# A minibinder against a DUF2017 domain-containing protein

The surface covered by this minibinder was a largely helical face of a DUF2017 domain-containing protein from Actinomycetota, where leucines and phenylalanines lay among glutamines and arginines, with a loop at one edge. The 63-residue binder met it mainly with the first two of its three helices. All structures and effects described here came from computation, with nothing measured in the laboratory.

Target sequence: MARSKIFIQRKDGRIEVKIAPDAREFLKSVVDQLIAAESDGEHPWHGALHSPITPSADSDDPLRSFERQKMTATSAELMRLTLDESFLSQDEAFAWLASMQLGLRARTSEASIFTDEDLAQADEASLQTIRSLQFFLFELATTLS

Starting binder: MDLSDSFFRFLDFLDDIEDLDREEQIEKLREWLKRHYIEILKAIRDFFFEFFDERARRRRKKR

The two are predicted to dock like this:
């Protein structure tokens, strides 16, 4: 029941990334869509990136909302710049964490997946994308803890 | 339990810690995952194994 680790925290605190090339291409497509959606109001993901995630996140404060959008764009750009790296700094790894979280929210919102019944009815392409992001996010989060 | 609900609670948690200092983010991750690791693992476990097995089979299939 052993499985290969895809993220490893090294002694120096950096995160080693051991994902296959086609997994890197998958993540590239996700982060490219996040970047494109930031400035394109017609992109299916635009709304998810510009909506409050929780009521307790100061979502009714316009300055806070602007700062959050700037942080999101910065994280996606940093992930895009480091997508081919074998090692990430902790800051870069947290940029990956933030970006994959947003990609996952955007994709589930686009697919209208909010419950287990929705998930059971989802098409295979949506499931593959959602489950891949879920797996990468969980593995990275556990590695950073 | 609703697996989607566990999944979205994890995302909400990650969002809640995003503004914290790096050291506090790591501490919060450790404590949250210590409490919820099994729950989240169960939520993705069968798809996690099917996903990797399916990708391996796709790479070996003829077109």
């Amino acid at each position: 029941m052993a499985r290969s680790k895809i993220f490893i925290q090294r002694k120096d605190g950096r995160i080693e990334v051991k994902i296959a090339p086609d997994a890197r291409e998958f993540l590239k497509s996700v982060v490219d869509q996040l970047i494109a959606a930031e400035s394109d109001g017609e992109h299916p993901w635009h709304g998810a990136l510009h909506s409050p995630i929780t009521p307790s996140a100061d979502s009714d404060d316009p300055l806070r909302s602007f700062e959050r959008q700037k942080m999101t764009a910065t994280s996606a750009e940093l992930m895009r710049l480091t997508l081919d790296e074998s090692f990430l700094s902790q800051d870069e790894a947290f940029a990956w964490l933030a970006s994959m979280q947003l990609g996952l929210r955007a994709r589930t919102s686009e697919a209208s997946i909010f419950t287990d019944e929705d998930l059971a009815q989802a098409d295979e392409a949506s499931l593959q994308t959602i489950r891949s992001l879920q797996f990468f996010l969980f593995e990275l989060a556990t590695t950073l803890s | 339990m609703d697996l989607s609900d566990s999944f979205f609670r994890f995302l909400d948690f990650l969002d809640d810690i995003e503004d914290l200092d790096r050291e506090e983010q790591i501490e919060k991750l450790r404590e949250w995952l210590k409490r919820h690791y099994i729950e989240i693992l169960k939520a993705i476990r069968d798809f996690f194994f099917e996903f990797f097995d399916e990708r391996a089979r796709r790479r070996r299939k003829k077109r």

At the start, binder helix 1 ran from the target loop at Asp116, past Leu104 and Arg105, towards Ala98. Helix 2 returned over target Phe94, Ala141 and Phe138 to Arg131. Each candidate was made from the best design so far and compared with it.

1. Glu18Gln strengthened the modelled interaction and was kept. In helix 1, the glutamate had formed a salt bridge with target Arg68 and rested against Ala98, whereas the glutamine only grazed target Met71, Thr72, Ala98 and Gln101. Binder Phe51 also left target Gln128, so the contacts did not explain the gain.

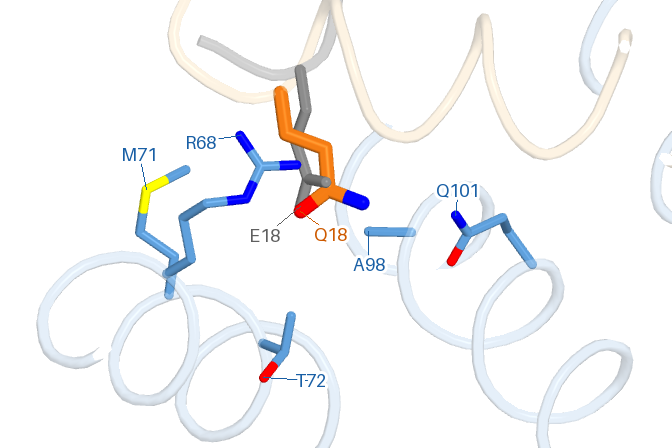
Glu18Gln, with the old side chain gray, the new one orange and target residues, including Arg68 and Ala98, blue. Throughout, dashed lines are the polar contacts of just the one model drawn; the text counts only contacts that most of the models share.

2. Asp19Ser with Phe47Leu left predicted binding about the same, and neither was kept. Binder loop residue 19 gave up a salt bridge to target Arg64, while Leu47 in helix 2 settled against target Arg131, which the phenylalanine had only brushed. Loss and gain may have cancelled.

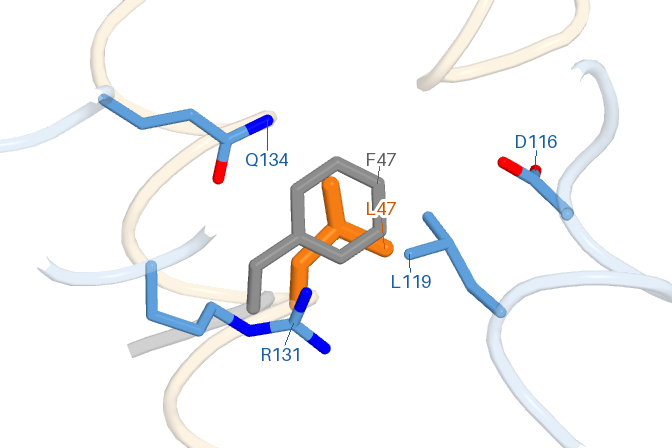
Phe47Leu beside target Arg131 and Gln134.

3. Leu29Tyr, Glu50Ala, Arg58Glu and Arg59Thr together were predicted to weaken binding. In helix 2, residue 29 traded target Phe94 and Ser145 for Leu97, Ala141 and a hydrogen bond to Gln101, and the binder shifted, perhaps to accommodate the ring. Binder residue 58 lost its salt bridge to target Asp22, while 50 and 59 had no stable contacts before or after.

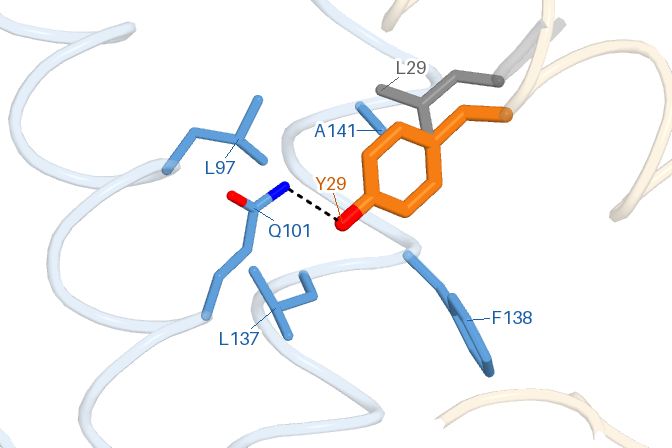
Leu29Tyr near target Leu97, Gln101 and Ala141, with the old binder superimposed on the new pose.

4. With Leu11Lys and Leu33Val, the modelled interaction became far weaker, and the binder could not be placed reliably. Leu11 in helix 1 had nestled against target Gln101, Leu104 and Arg105, and Leu33 in helix 2 against target Phe138, Ala141 and Thr142. Lysine would bring positive charge beside the arginine, and valine may have been too short.

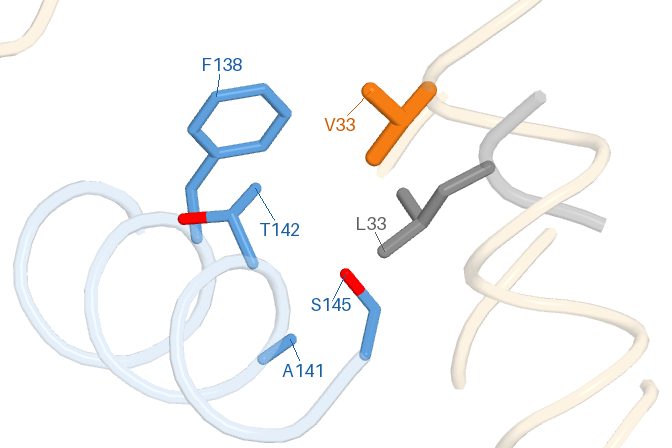
Leu33Val near target Phe138, Ala141 and Thr142.

5. Leu11Tyr plus Gln18Leu greatly weakened predicted binding, leaving no trustworthy model of the complex. Tyrosine may have crowded the leucine's site beside target Leu104, while binder residue 18 lost its amide near the polar target residues Thr72 and Gln101. Either could have been responsible.

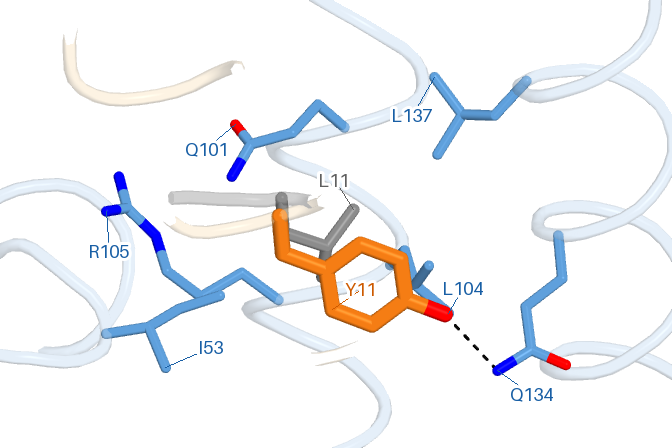
Leu11Tyr among target Gln101, Leu104 and Arg105.

6. Asp2Ser, Leu3Ile, Ile26Lys and Phe47Met made the modelled interaction stronger, and all were carried forward. Near the binder's N terminus, Ser2 removed a negative charge beside target Asp116, plausibly easing repulsion, and Ile3 preserved the backbone hydrogen bond to that aspartate. In helix 2, Lys26 still lay on target Phe94 and added a hydrogen bond to Gln90, as a long hydrocarbon stem with a polar tip allows. Binder Met47 met target Arg131 more fully. No single mutation could be credited.

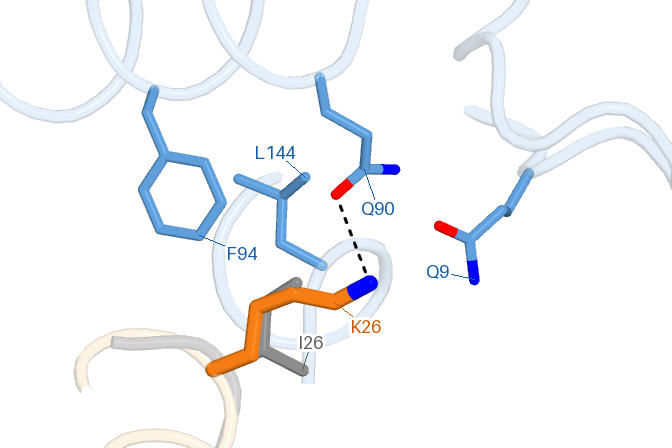
Ile26Lys beside target Gln90 and Phe94.

7. Gln18Leu paired with Leu29Thr was predicted to weaken binding severely, and no dependable pose emerged. Binder Gln18 had only skimmed the surface, but Leu29 had sat among target Phe94, Ala141, Leu144 and Ser145, a patch that a small polar threonine would probably fill poorly. Gln18Leu, shared with candidate 5, also remained suspect.

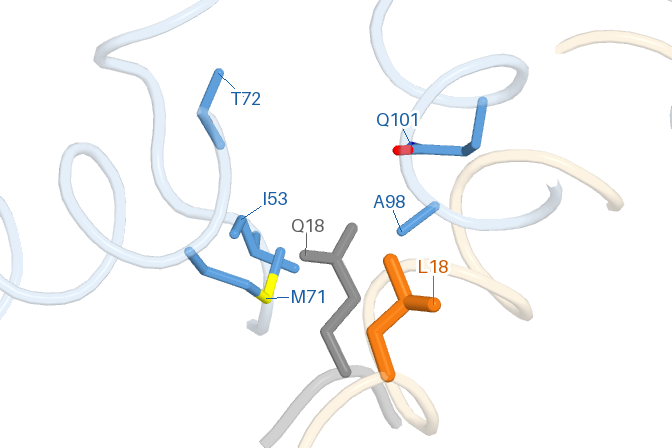
Gln18Leu near target Met71, Thr72, Ala98 and Gln101.

8. Asp15Leu and Leu29Ile gave a much weaker modelled interaction. In helix 1, Leu15 touched target Ile53 and Gln101 but could not replace the aspartate's salt bridge to Arg68. Binder Ile29 kept target Ala141 and Ser145 but lost Phe94 and Leu144, suggesting that side-chain branching mattered as well as hydrophobicity.

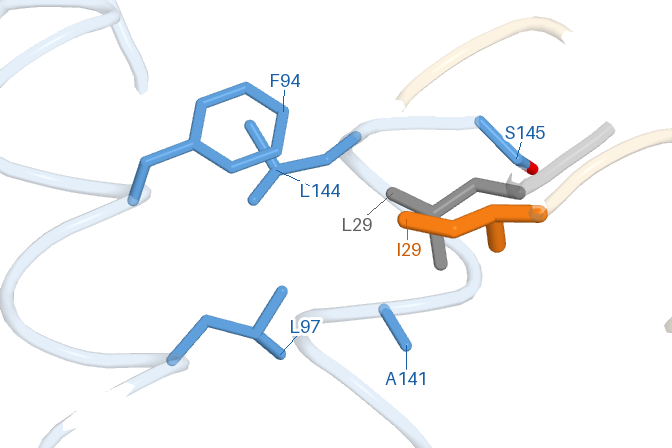
Leu29Ile near target Phe94, Ala141 and Leu144.

9. The combination of Ile3Met, Leu11Phe, Gln25Arg and Lys26Arg sharply weakened predicted binding and left the pose uncertain. Phenylalanine may have been too bulky beside target Leu104. Alternatively, the arginines may have disturbed the packing of binder residues 25 and 26 on target Phe94. Binder residue 3 had bonded through its backbone, making it a less obvious cause.

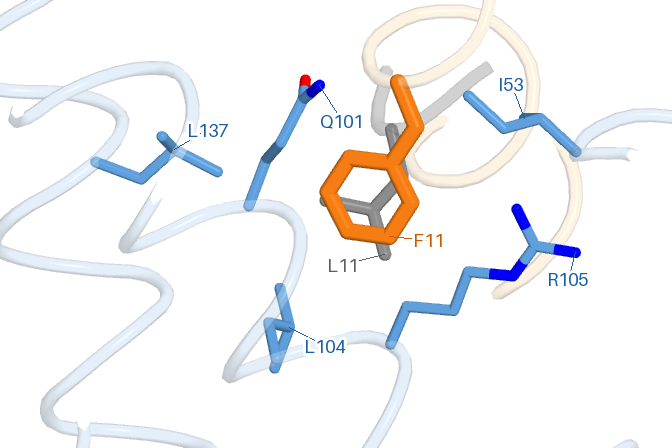
Leu11Phe among target Gln101, Leu104 and Arg105.

10. Phe8Trp, alone in helix 1, weakened the modelled interaction. The phenylalanine had contacted target Thr108 and Phe114, but tryptophan kept only Thr108. Packing was also lost between binder Ser4 and target Thr115, and between binder Phe7 and target Ile130, as though the larger ring had unsettled this end of the helix.

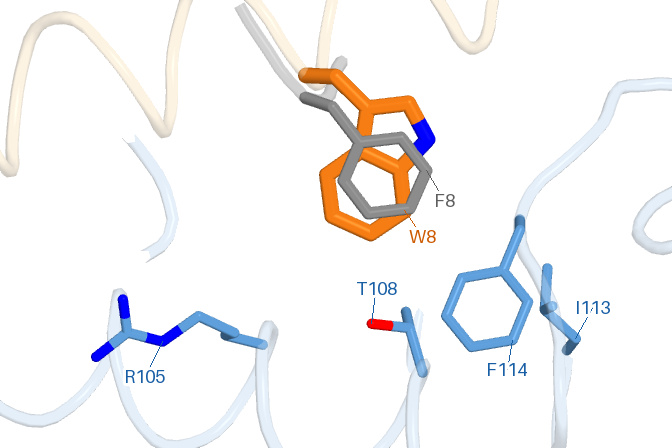
Phe8Trp beside target Thr108 and Phe114.

11. Ile44Thr was predicted to strengthen binding and joined the best design so far. This helix 2 isoleucine had leaned on target Gln134 and Phe138. Threonine gave up Phe138 but stayed against Gln134 and formed a hydrogen bond with it. Giving that amide a polar partner probably outweighed the lost hydrophobic contact.

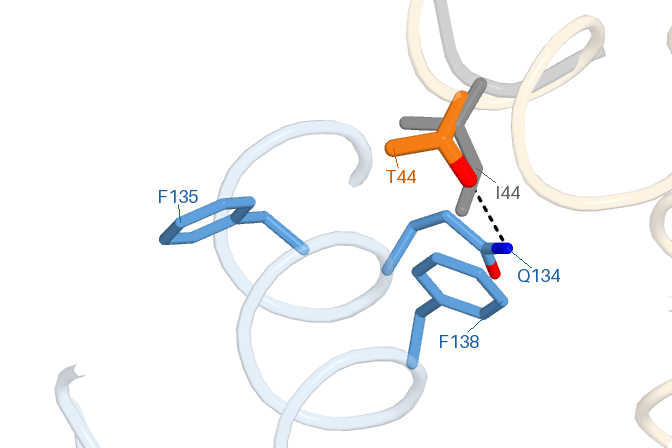
Ile44Thr near target Gln134, Phe135 and Phe138.

12. After Phe7Lys, Leu41Tyr, Arg55Glu and Arg58Glu, the modelled interaction was far weaker, with no reliable placement. Binder Phe7 had occupied a site lined by target Leu104, Thr108, Ile130 and Gln134, where burying a charge would probably be costly. The other mutations could have contributed, since binder Leu41 had touched target Phe138, and the helix 3 arginines had lain by target Glu124 and Ala122.

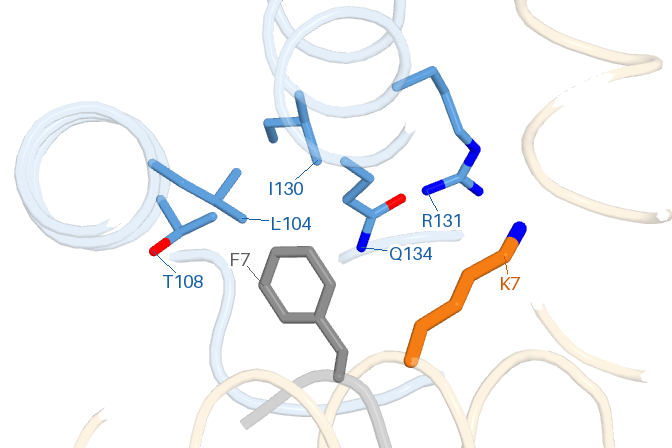
Phe7Lys among target Leu104, Thr108, Ile130 and Gln134.

13. Asp12Gln with Gln25Ile reduced predicted binding drastically, and the complex could not be modelled with confidence. Asp12 in helix 1 had formed a salt bridge with target Arg105, which neutral glutamine could not reproduce. That was a plausible cause, though Gln25Ile also altered a helix 2 contact with target Phe94.

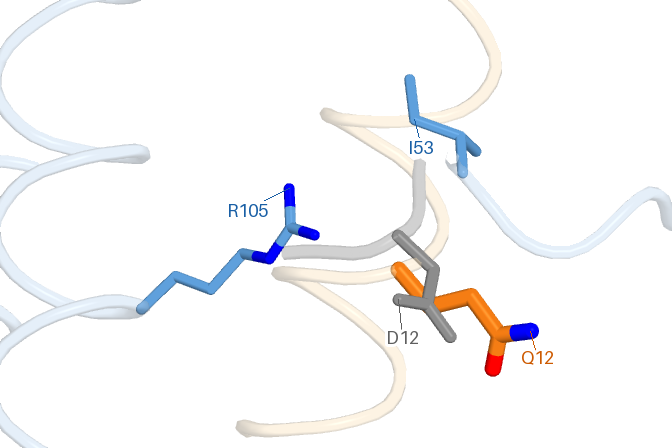
Asp12Gln beside target Ile53 and Arg105.

14. Phe52Ala and Ala56Thr strengthened the modelled interaction, and both were retained. Binder loop residue 52 only grazed target Arg131 before and after, and residue 56 in helix 3 had no lasting contact in either form. Binder Met47 gained packing against target Gln134, so the benefit may have been indirect.

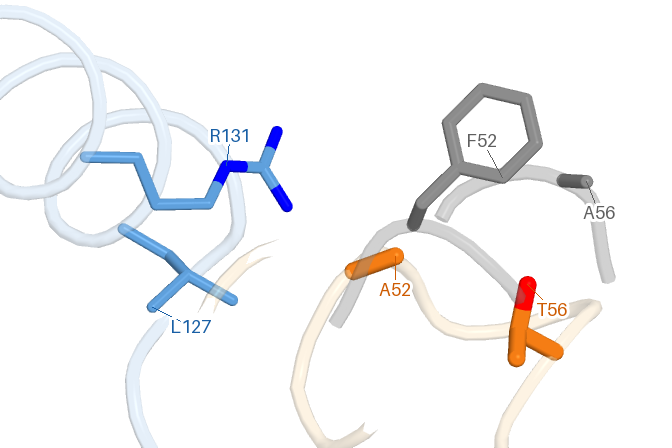
Phe52Ala and Ala56Thr, with target Leu127 and Arg131.

15. Phe7Trp together with Asp19Ser was predicted to weaken binding. The tryptophan kept target Leu104 and Gln134 but exchanged Thr108 and Ile130 for Phe138, while binder Phe10 lost target Leu137, Phe138 and Ala141. New contacts, including binder Ser19 against target Met71, apparently did not compensate.

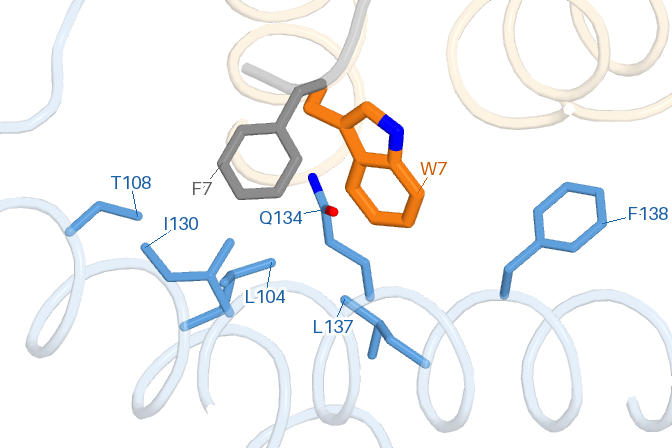
Phe7Trp near target Leu104, Gln134 and Phe138.

16. Phe7Trp by itself also made the modelled interaction weaker, showing that the loss did not require Asp19Ser. The ring made the same exchange of contacts, binder Phe10 lost target Leu137 and Ala141, and binder Leu33 lost Ala141 too. The indole seemed too large to fit without disturbing its neighbours.

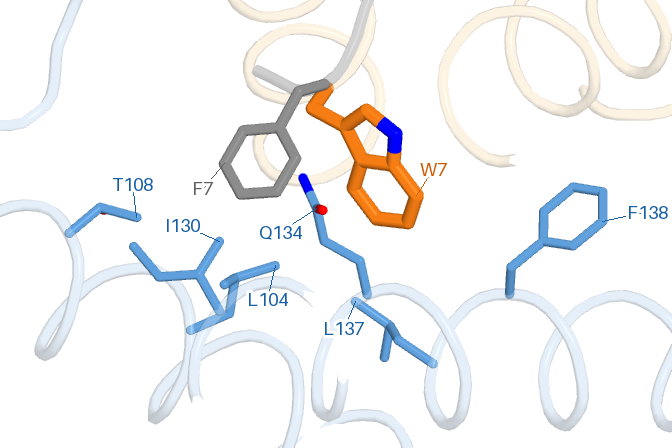
Phe7Trp with target Thr108, Ile130 and Leu137.

17. Phe48Gln greatly weakened predicted binding. Near the end of helix 2, the ring had lain against target Arg131, whereas glutamine found no stable partner. The binder shifted, its Phe7 losing target Thr108 and Ile130 and its Thr44 losing the hydrogen bond to target Gln134. Phe48 may therefore have helped set the whole binder's position.

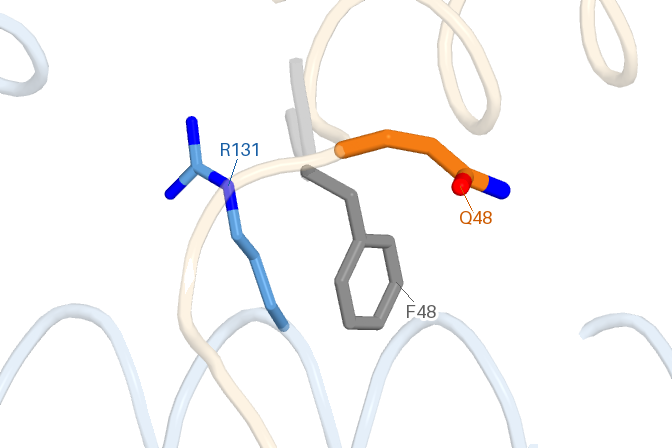
Phe48Gln beside target Arg131.

18. With Ser4His and Arg45Lys, the modelled interaction got much weaker. Binder Ser4 had hydrogen-bonded to both the side chain and backbone of target Asp116. Histidine still lay against that loop but kept only the bond from its own backbone, and the pose moved. Binder residue 45 had no steady contact either way, making the lost hydroxyl the likelier cause.

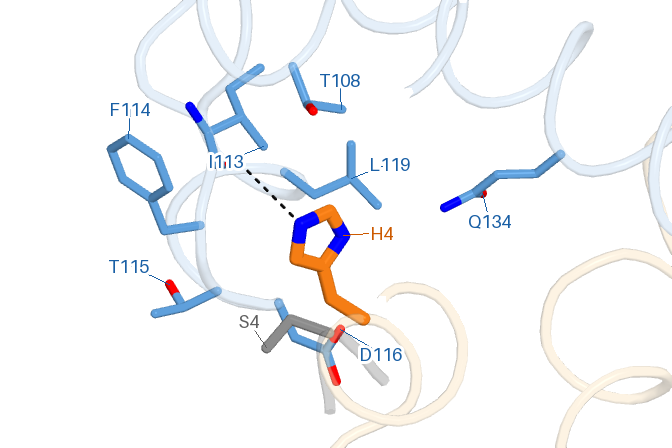
Ser4His near target Phe114, Thr115 and Asp116.

19. Leu11Val and Leu14Val, both in helix 1, were predicted to weaken binding. Val11 kept target Leu104 and Arg105 but lost Gln101 and the backbone hydrogen bond to Arg105. Binder Val14 kept target Leu97 and Gln101 but lost Leu137. Although still hydrophobic, the valines probably lacked the necessary reach.

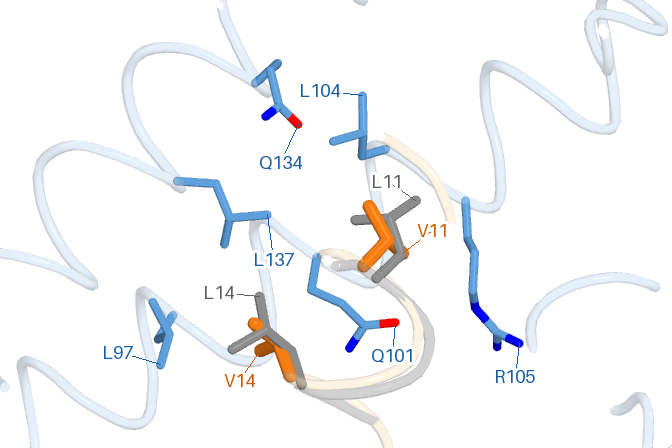
Leu11Val and Leu14Val near target Gln101, Leu104, Arg105 and Leu137.

The best design overall was candidate 14, carrying Asp2Ser, Leu3Ile, Glu18Gln, Ile26Lys, Ile44Thr, Phe47Met, Phe52Ala and Ala56Thr. Its predicted binding was far stronger than that of the starting design, and its interface was modelled with confidence.

Final binder: MSISDSFFRFLDFLDDIQDLDREEQKEKLREWLKRHYIEILKATRDMFFEFADERTRRRRKKR

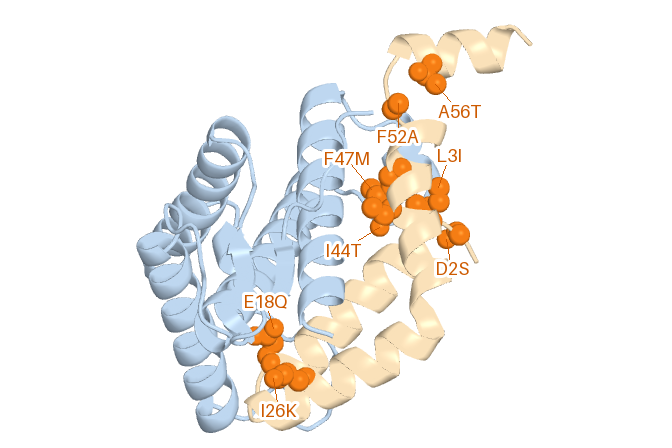
The final complex, with the target pale blue, the binder pale orange and side chains that differ from the start as orange spheres.

Against this target, the predictions favored a closely fitted hydrophobic face on binder helix 1. Phe7 and Phe8 sat around target Thr108, Leu11 against target Leu104, and Phe10 and Leu14 against target Leu137. Polar binder residues bordered that face, with a small Ser4 bonded to target Asp116, and Asp12 and Asp15 paired with target Arg105 and Arg68. Glutamine was preferred to glutamate at binder position 18, and the best design had no acid at position 2, near target Asp116.

On binder helix 2, the favored arrangement put Arg22, Gln25, Lys26 and Leu29 around target Phe94, Leu33 on target Ala141, and Tyr37, Ile40 and Leu41 over target Phe138. It also offered the hydroxyl of Thr44 to target Gln134, and the nonpolar Met47 and Phe48 to target Arg131.

The clearest things to avoid, each modelled alone, were tryptophan at binder position 7 or 8 and glutamine at 48. The predictions also discouraged putting charge at 7 or 11, reshaping the leucines at 11, 14, 29 and 33, enlarging Ser4 and neutralizing Asp12 or Asp15, although that evidence came only from combined mutations.